The target was a carboxypeptidase regulatory-like domain-containing protein from a Planctomycetales bacterium.

Target sequence: MKSLHLMLPLSFCALLALGCGPSGPKTYTASGAVTFDGQPVESGEIIFRAADGAAASWEGKIEGGKYSLQATAGAKRVEITARRQTASPAAADSGEPAIQFESYIPEQYNEKSTLTAEVSADGDNVFDFNLTP

Starting antibody Fv, numbered sequentially along each chain: VH: QVQLQESGAEVMKPGASVKISCKATGYSINSHWMEWVKQRPGHGLEWIGEIRASFDSTYYNEKFKGKATFTADTSSNTAYMQLSSLTSEDSAVYYCARDYGGLDYWGQGTTLTVSS VL: DIELTQSPATLSVTPGDSVSLSCRASQSISKHLHWYQQKSHESPRLLIKYASTLESGIPSRFSGSGSGTDFTLSINSVETEDFGMYFCQQSLRLPTTFGGGTKLEIK

Predicted complex (target, then binder):
Amino acid sequence: MKSLHLMLPLSFCALLALGCGPSGPKTYTASGAVTFDGQPVESGEIIFRAADGAAASWEGKIEGGKYSLQATAGAKRVEITARRQTASPAAADSGEPAIQFESYIPEQYNEKSTLTAEVSADGDNVFDFNLTP
Amino acid sequence: QVQLQESGAEVMKPGASVKISCKATGYSINSHWMEWVKQRPGHGLEWIGEIRASFDSTYYNEKFKGKATFTADTSSNTAYMQLSSLTSEDSAVYYCARDYGGLDYWGQGTTLTVSS
Amino acid sequence: DIELTQSPATLSVTPGDSVSLSCRASQSISKHLHWYQQKSHESPRLLIKYASTLESGIPSRFSGSGSGTDFTLSINSVETEDFGMYFCQQSLRLPTTFGGGTKLEIK
């Protein structure tokens, strides 16, 4: 008699309570790809802010050019930041570390952003951002 | 209103460690980088580094690696900087500041005096 | 590290004068240059971000210009509350760096 896994799937579903609404305002997964000058943003940050000036925000990490975050429904202003490693030959010649970081996403996509996303209760909420210099 | 409130002035002996706090109100520390800046009389402003609490990410000025350590507690909305192995060169005013297209909000400053 | 050189070191003026403060970067920083005011016993205050964008709540007599390596903060008709130190900061590359400051003082 082999009943080595008969409780596991049911217990996980019941314990996770995935069919119950979350505590507080309902949130939805928003996800997508982020590129800059045609290249994936390998490491960075994406923030959805309430478009009405409220202080609420929802944050995601950009990894390998992709992000995923939880946000309430409604209009969001989107901000994207990232740093990348650069080589510094002068630092290497001086015996200092040869690796530097630079902020390479222009302010028009973060502090001065006009990027938007409309998070919907009944959509797939996929928002891609293809940024240019 | 966004406000950054730092912990009070400290008088320390050489070789000790100190932890400076920066409590944010009016916004979540998860949503912006927090910067740490040193100011000595006659030496201007010197960037120590930054922390992004939401992703546990830090960058340090090489001059302060091994000297400064950043942490954050999101439940209390507070950032921390620990300075170790104190010397008289660490005597300064220390600021926390929020980065949002420039350093738009600053703490009031924490004066650290290291003397024997 | 990117060095920022501010000039003049001290600027003595009478209220009502118009002045310009200079910040020069050791290499191009595009428009990643911010200006701060610091009065005695106070924290710095952001005036101008990204070379030319006036921060909310800052009087319109302040303005910024420049790109690349040469930047200017202008104060049109200096008021008595404007005296103090002025710093520039670059945010393009880590470590972010500050200029040595210009002291604006009453003549």

All structures and outcomes described here were computed rather than measured, and may not reflect real binding.

## Trial 1

H:phenylalanine 55 to histidine was combined with L:serine 91 to glycine (H: and L: mark the binder's heavy and light chains; target residues have no prefix). H:Phe55, in CDR-H2, lay against Glu45, Gly60 and Lys61, while L:Ser91, in CDR-L3, grazed Ser103.

The variant was predicted to bind far less tightly than the starting design, which remained the current lead. It could not be placed reliably on the target. A smaller, more polar ring or a more flexible CDR-L3 could have been responsible.

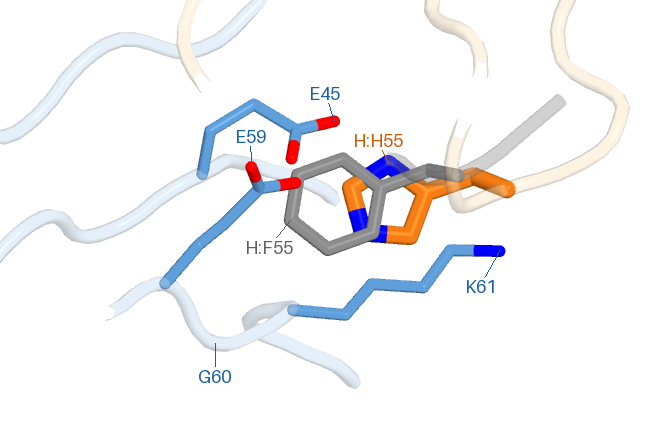
H:phenylalanine 55 to histidine, with the old side chain gray, the new one orange, and target residues Glu45, Glu59, Gly60 and Lys61 blue. These views use one predicted model apiece and draw its polar contacts as dashes; the text follows the consensus of the predictions, so the two can differ.

## Trial 2

L:threonine 53 to asparagine was paired with L:leucine 94 to lysine. L:Thr53, in CDR-L2, hydrogen-bonded to Lys112. L:Leu94, in CDR-L3, rested against Arg83 and Phe101 and shared a backbone hydrogen bond with the latter.

With both introduced, predicted binding weakened sharply, and neither was kept. No dependable binding mode emerged. Lysine may have been repelled by Arg83, although its effect was not isolated.

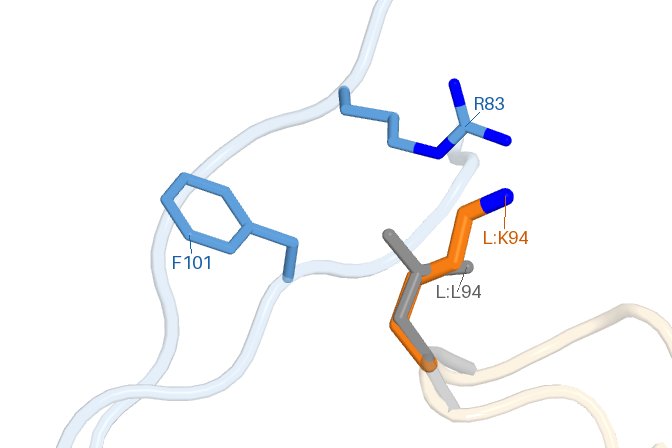
L:leucine 94 to lysine near Arg83 and Phe101, with the variant superimposed on the earlier design's pose.

## Trial 3

The substitution was H:tyrosine 100 to histidine, in CDR-H3. The tyrosine hydrogen-bonded to Arg77 and Glu79 and packed against Glu79 and Glu111.

Once this change was made, the modelled interaction was severely undermined, and the variant was dropped. Its placement was uncertain. Histidine is aromatic and can form hydrogen bonds, but probably lacked the reach of the tyrosine hydroxyl.

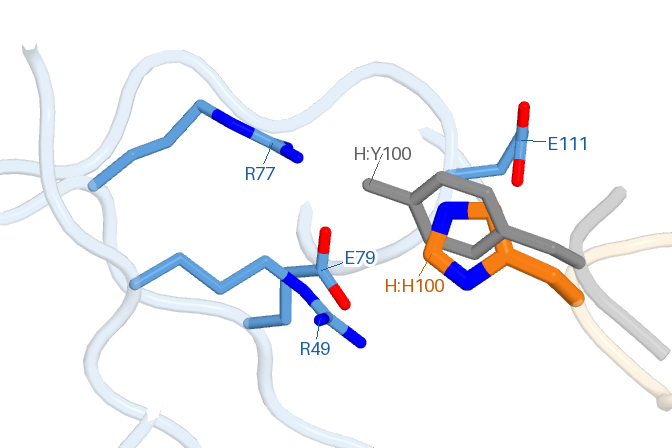
H:tyrosine 100 to histidine, shown with Arg49, Arg77, Glu79 and Glu111.

## Trial 4

H:tyrosine 100 to serine replaced the ring that met Arg77, Glu79 and Glu111 with a short, hydroxyl-bearing side chain.

Taken alone, the substitution was predicted to bind the target much less tightly, so tyrosine stayed. The complex again had no reliable geometry. A hydroxyl was apparently insufficient without a ring to position it and supply packing.

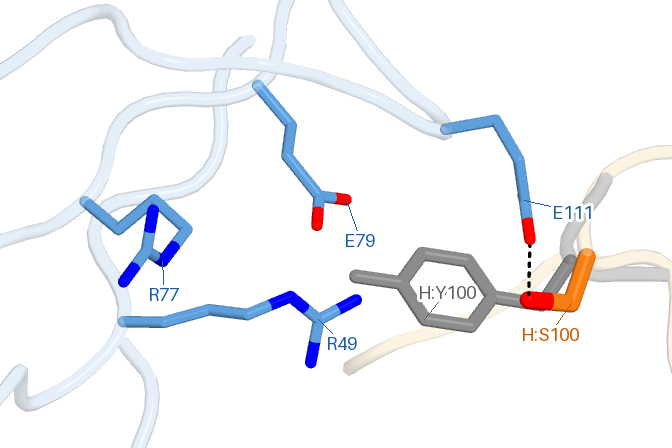
H:tyrosine 100 to serine, shown with Arg49, Arg77, Glu79 and Glu111.

## Trial 5

L:serine 30 to lysine accompanied L:threonine 53 to aspartate. L:Ser30, in CDR-L1, had no consistent target contact, whereas L:Thr53 touched and hydrogen-bonded to Lys112.

With the pair introduced, predicted binding improved, and the variant became the current lead. L:Asp53 formed a salt bridge with Lys112, while L:Lys30 found no stable partner in this model. Charge pairing at Lys112 was the likelier explanation, though an added lysine might also have suited the acidic target surface.

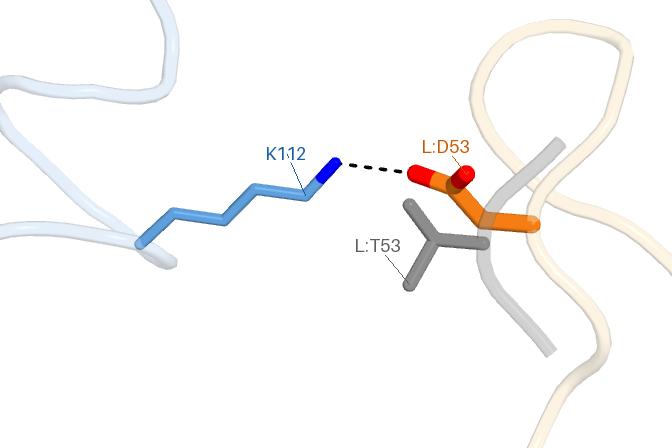
L:threonine 53 to aspartate beside Lys112.

## Trial 6

H:serine 31 to asparagine altered a CDR-H1 residue whose backbone hydrogen-bonded to Arg49.

Once it was made, the computed interaction weakened, and serine was retained. H:Asn31 bonded to the target's Ser57 instead, and Glu59 gained a salt bridge with H:Arg52 and a hydrogen bond with H:Ser54. These new polar contacts apparently did not compensate for losing the bond to Arg49.

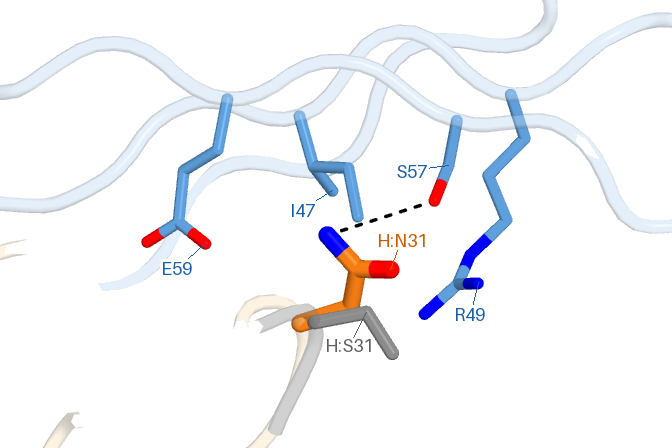
H:serine 31 to asparagine, shown with the target's Ile47, Arg49, Ser57 and Glu59.

## Trial 7

L:arginine 93 to isoleucine replaced a CDR-L3 residue that formed a salt bridge with Glu102.

On its own, this substitution gave tighter predicted binding and was carried into the current lead. L:Ile93 packed against Gln100 and Glu102. An exposed salt bridge often yields little after the cost of shedding water, and the β-branched isoleucine may have steadied the backbone where its neighbours paired with the target strand.

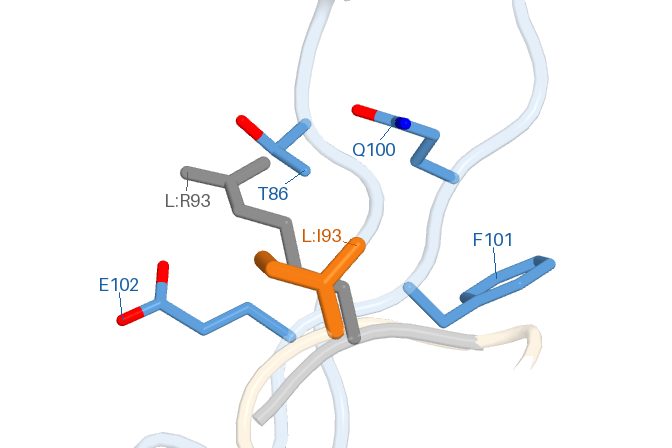
L:arginine 93 to isoleucine, shown with Thr86, Gln100, Phe101 and Glu102.

## Trial 8

H:serine 57 to glutamate was combined with L:leucine 94 to phenylalanine. H:Ser57, in CDR-H2, brushed Lys61, and L:Leu94 sat against Arg83 and Phe101.

With both in place, binding was expected to weaken, and the pair was discarded. L:Phe94 kept the leucine's contacts, while H:Glu57 bridged to Lys61 but approached the like-charged Glu45. Two contacts present in the current lead disappeared: H:Tyr59 against Arg83, and a salt bridge between L:Lys30 and Glu102. Either repulsion or the bulkier ring could have contributed.

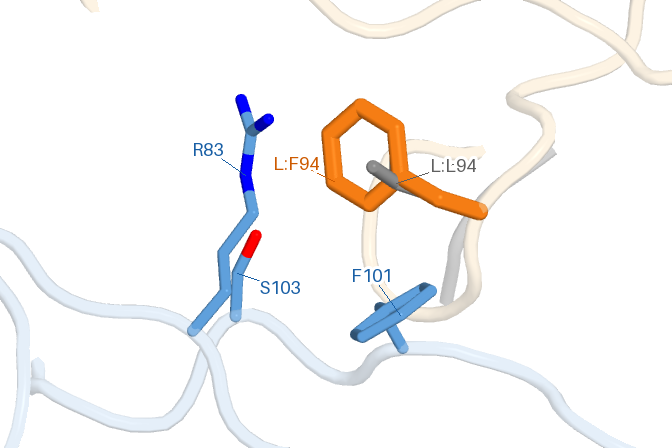
L:leucine 94 to phenylalanine, shown with Arg83, Phe101 and Ser103.

## Trial 9

H:tyrosine 100 to threonine put a small, branched side chain where the ring had engaged Arg77, Glu79 and Glu111.

Once it was made, the predicted interaction was greatly undermined, and the current lead stood. H:Thr100 only skimmed Glu111 and made neither hydrogen bond. As with histidine and serine, insufficient reach was the probable cause.

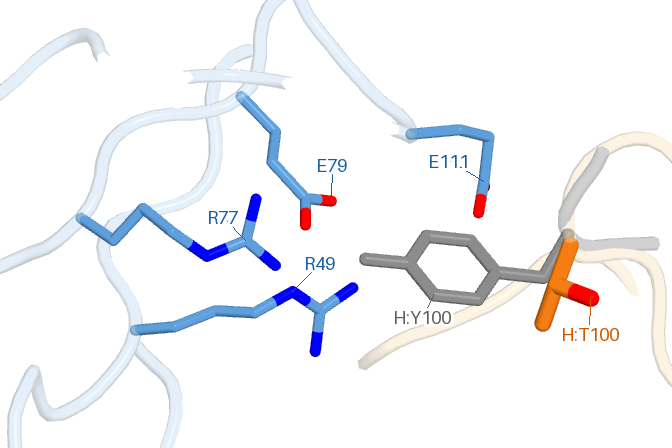
H:tyrosine 100 to threonine, shown with Arg49, Arg77, Glu79 and Glu111.

## Trial 10

H:serine 57 to glycine was paired with L:aspartate 53 to isoleucine. The serine lightly touched Lys61, and the aspartate formed the salt bridge with Lys112.

The variant was predicted to bind far less tightly than the current lead and was set aside. L:Ile53 still lay against Lys112 but could not complement its charge, and H:Gly57 had no persistent contact. The lost salt bridge was a plausible cause, though glycine may also have loosened CDR-H2.

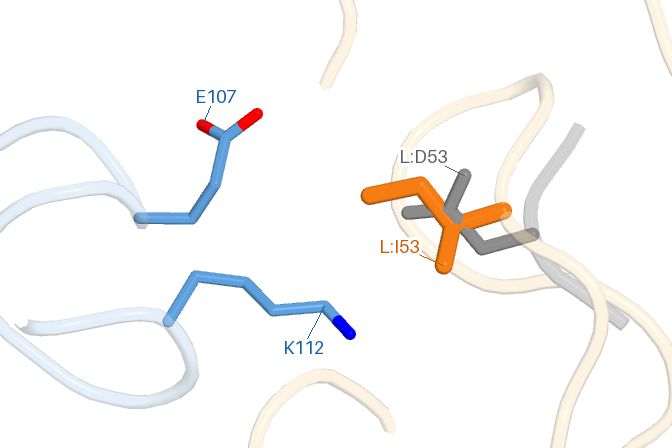
L:aspartate 53 to isoleucine near Glu107 and Lys112.

## Trial 11

The substitutions were H:aspartate 104 to asparagine, in CDR-H3, and L:isoleucine 29 to valine, in CDR-L1. Neither original residue consistently touched the target.

With both introduced, predicted binding stayed about the same, and they were not adopted. Neither new residue engaged the target. Elsewhere, H:Trp33 met Glu45, and Glu111 exchanged its contacts with L:Tyr50 for a salt bridge with L:Lys49. These gains and losses may have cancelled out.

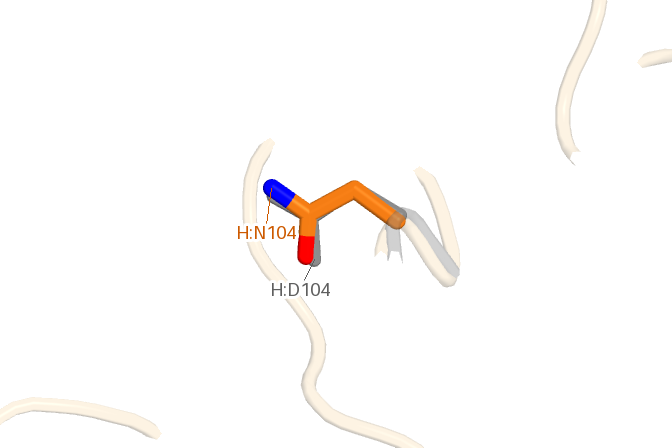
H:aspartate 104 to asparagine, with no target residue near enough to be drawn.

## Trial 12

H:phenylalanine 55 to tyrosine accompanied L:isoleucine 93 to leucine. H:Phe55 covered Glu45, Glu59, Gly60 and Lys61, while L:Ile93 contacted Gln100 and Glu102.

Once both were made, the modelled interaction was much weaker, and neither was kept. H:Tyr55 hydrogen-bonded to the backbone of Glu59 and Lys61 but no longer packed against Glu45 or Glu59, and L:Leu93 lost Gln100. Reduced packing at either site may have outweighed the new bonds.

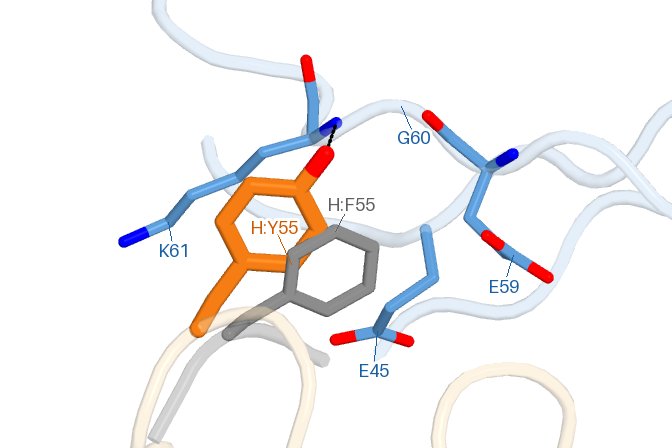
H:phenylalanine 55 to tyrosine, shown with Glu45, Glu59, Gly60 and Lys61.

## Trial 13

H:asparagine 30 to histidine was combined with H:phenylalanine 55 to histidine. H:Asn30, in CDR-H1, made marginal contact with Glu59, part of the patch under H:Phe55.

This variant was expected to bind far less tightly than the current lead and was dropped. Both histidines lay against Glu59. H:His55 also retained Gly60 and Lys61 and bonded to the Gly60 backbone, but lost Glu45, while L:Tyr50 stopped packing against Glu111. The results suggested a preference for a nonpolar ring at H:55, although that position was never changed alone.

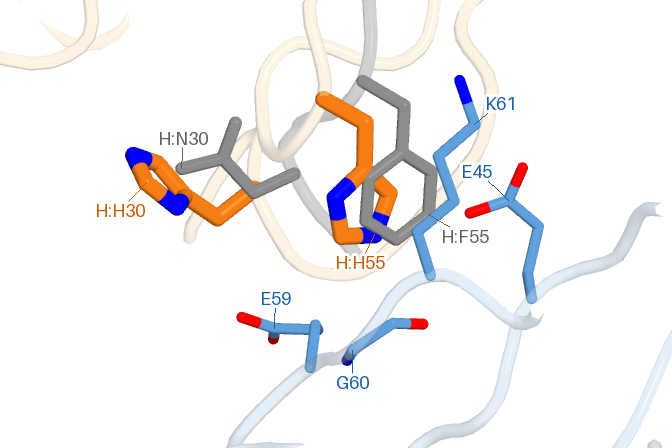
H:phenylalanine 55 to histidine and H:asparagine 30 to histidine, shown with Glu45, Glu59, Gly60 and Lys61.

## Trial 14

L:threonine 96 to phenylalanine enlarged a CDR-L3 residue that had no regular contact with the target.

With the ring introduced, computed binding was essentially unchanged, and threonine was retained. L:Phe96 only just reached Arg83, presumably burying too little target surface to matter.

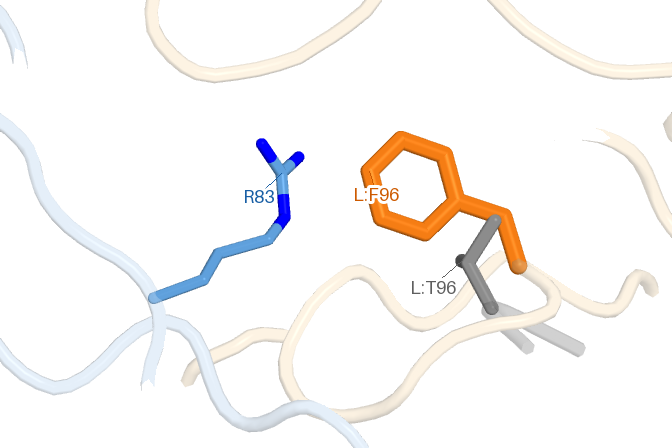
L:threonine 96 to phenylalanine near Arg83.

## Trial 15

L:leucine 94 to arginine changed the residue that packed against Arg83 and Phe101 and bonded to the Phe101 backbone.

Once it was made, the predicted interaction was severely undermined, and leucine stayed. The binder shifted, leaving L:Arg94 near the like-charged Lys66. Arg83 lost its salt bridge with H:Glu50 and its packing with H:Tyr59, and the bond from L:Tyr50 to Glu111 broke. The site beside Arg83 probably could not accommodate a long cation, consistent with the lysine variant in trial 2.

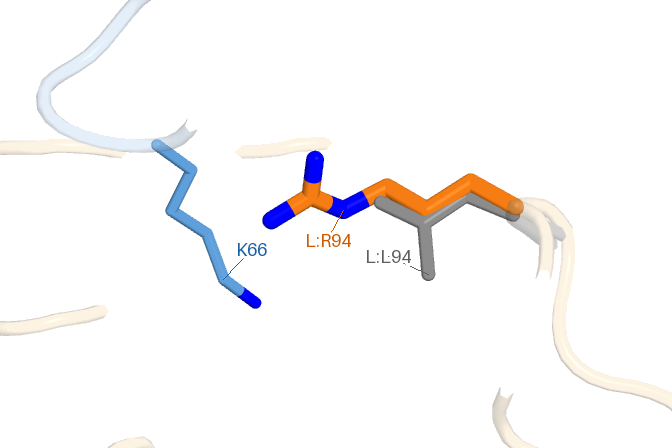
L:leucine 94 to arginine near Lys66, with the old binder superimposed on the new pose.

## Trial 16

H:glycine 101 to valine was paired with L:leucine 92 to histidine. H:Gly101, in CDR-H3, grazed Glu111. L:Leu92, in CDR-L3, rested on Glu102 and shared a backbone hydrogen bond with Ser103.

With both introduced, predicted binding fell steeply, and the pair was discarded. H:Val101 packed against Glu111, while L:His92 kept the backbone bond but lost Glu102. The contacts of H:Tyr59 with Arg83 and L:Lys30 with Glu102 vanished, as did the hydrogen bond from L:Tyr50 to Glu111, and L:Asp53 approached the like-charged Glu107. Either substitution could have caused this widespread disturbance.

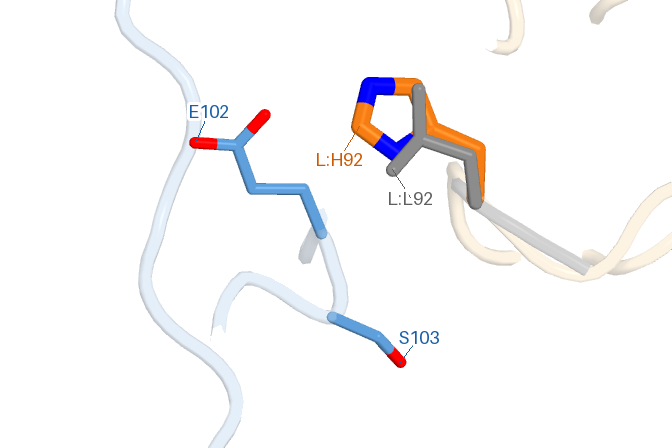
L:leucine 92 to histidine beside Glu102 and Ser103.

## Trial 17

H:arginine 52 to isoleucine accompanied L:tyrosine 50 to phenylalanine. H:Arg52, in CDR-H2, lightly touched Glu45, Ile47 and Thr81. L:Tyr50, in CDR-L2, lay against Glu107 and Glu111 and hydrogen-bonded to the latter.

The variant was predicted to bind much less tightly than the current lead and was not kept. L:Phe50 preserved the packing without the hydrogen bond, and H:Ile52 made no lasting contact. Losing the hydroxyl, the positive charge near Glu45, or both may have been responsible.

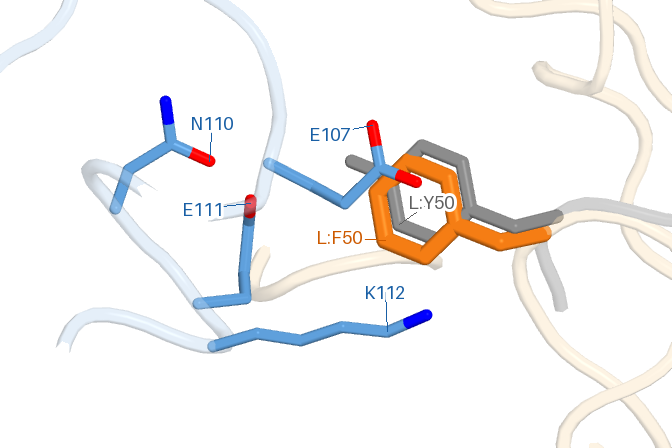
L:tyrosine 50 to phenylalanine, shown with Glu107, Asn110, Glu111 and Lys112.

## Final design and target preferences

The best design came from trial 7 and carried L:serine 30 to lysine, L:threonine 53 to aspartate and L:arginine 93 to isoleucine. It was predicted to bind far better than the starting design, with moderate confidence in the modelled interface.

Final sequence: VH: QVQLQESGAEVMKPGASVKISCKATGYSINSHWMEWVKQRPGHGLEWIGEIRASFDSTYYNEKFKGKATFTADTSSNTAYMQLSSLTSEDSAVYYCARDYGGLDYWGQGTTLTVSS VL: DIELTQSPATLSVTPGDSVSLSCRASQSIKKHLHWYQQKSHESPRLLIKYASDLESGIPSRFSGSGSGTDFTLSINSVETEDFGMYFCQQSLILPTTFGGGTKLEIK

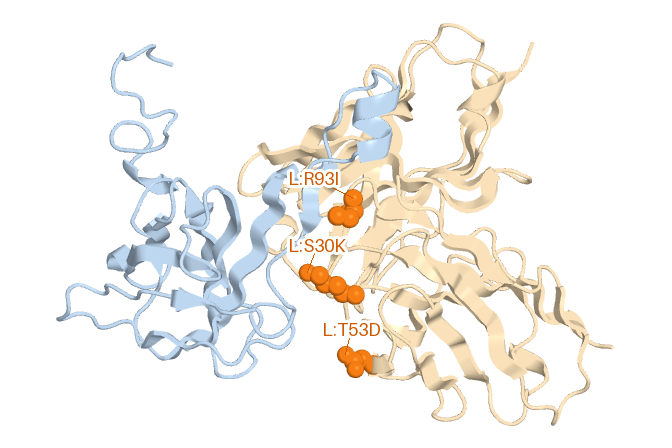
The final complex, with the target pale blue, the binder pale orange and the side chains that differ from the start as orange spheres.

On the heavy chain, the predictions favored tyrosine at H:100, long enough to bond to Arg77 and Glu79, and probably a nonpolar phenylalanine at H:55 over Glu45 and Glu59 to Lys61. In support, H:Ser31 and H:His32 held Arg49, while H:Glu50 and H:Tyr59 engaged Arg83.

On the light chain, they favored aliphatic residues at L:92 to L:94 along the target strand from Gln100 to Ser103, with backbone hydrogen bonds from both leucines. The best design also matched L:Asp53 with Lys112, L:Lys30 with Glu102 and the L:Tyr50 hydroxyl with Glu111, although none of these was tested alone.

The predictions argued most directly against shorter side chains at H:100, a positive charge at L:94 and, less strongly, asparagine at H:31. Paired substitutions also cast doubt on polar rings at H:55 and L:92. Variants that gained polar contacts while giving up established packing generally fared no better, and often much worse.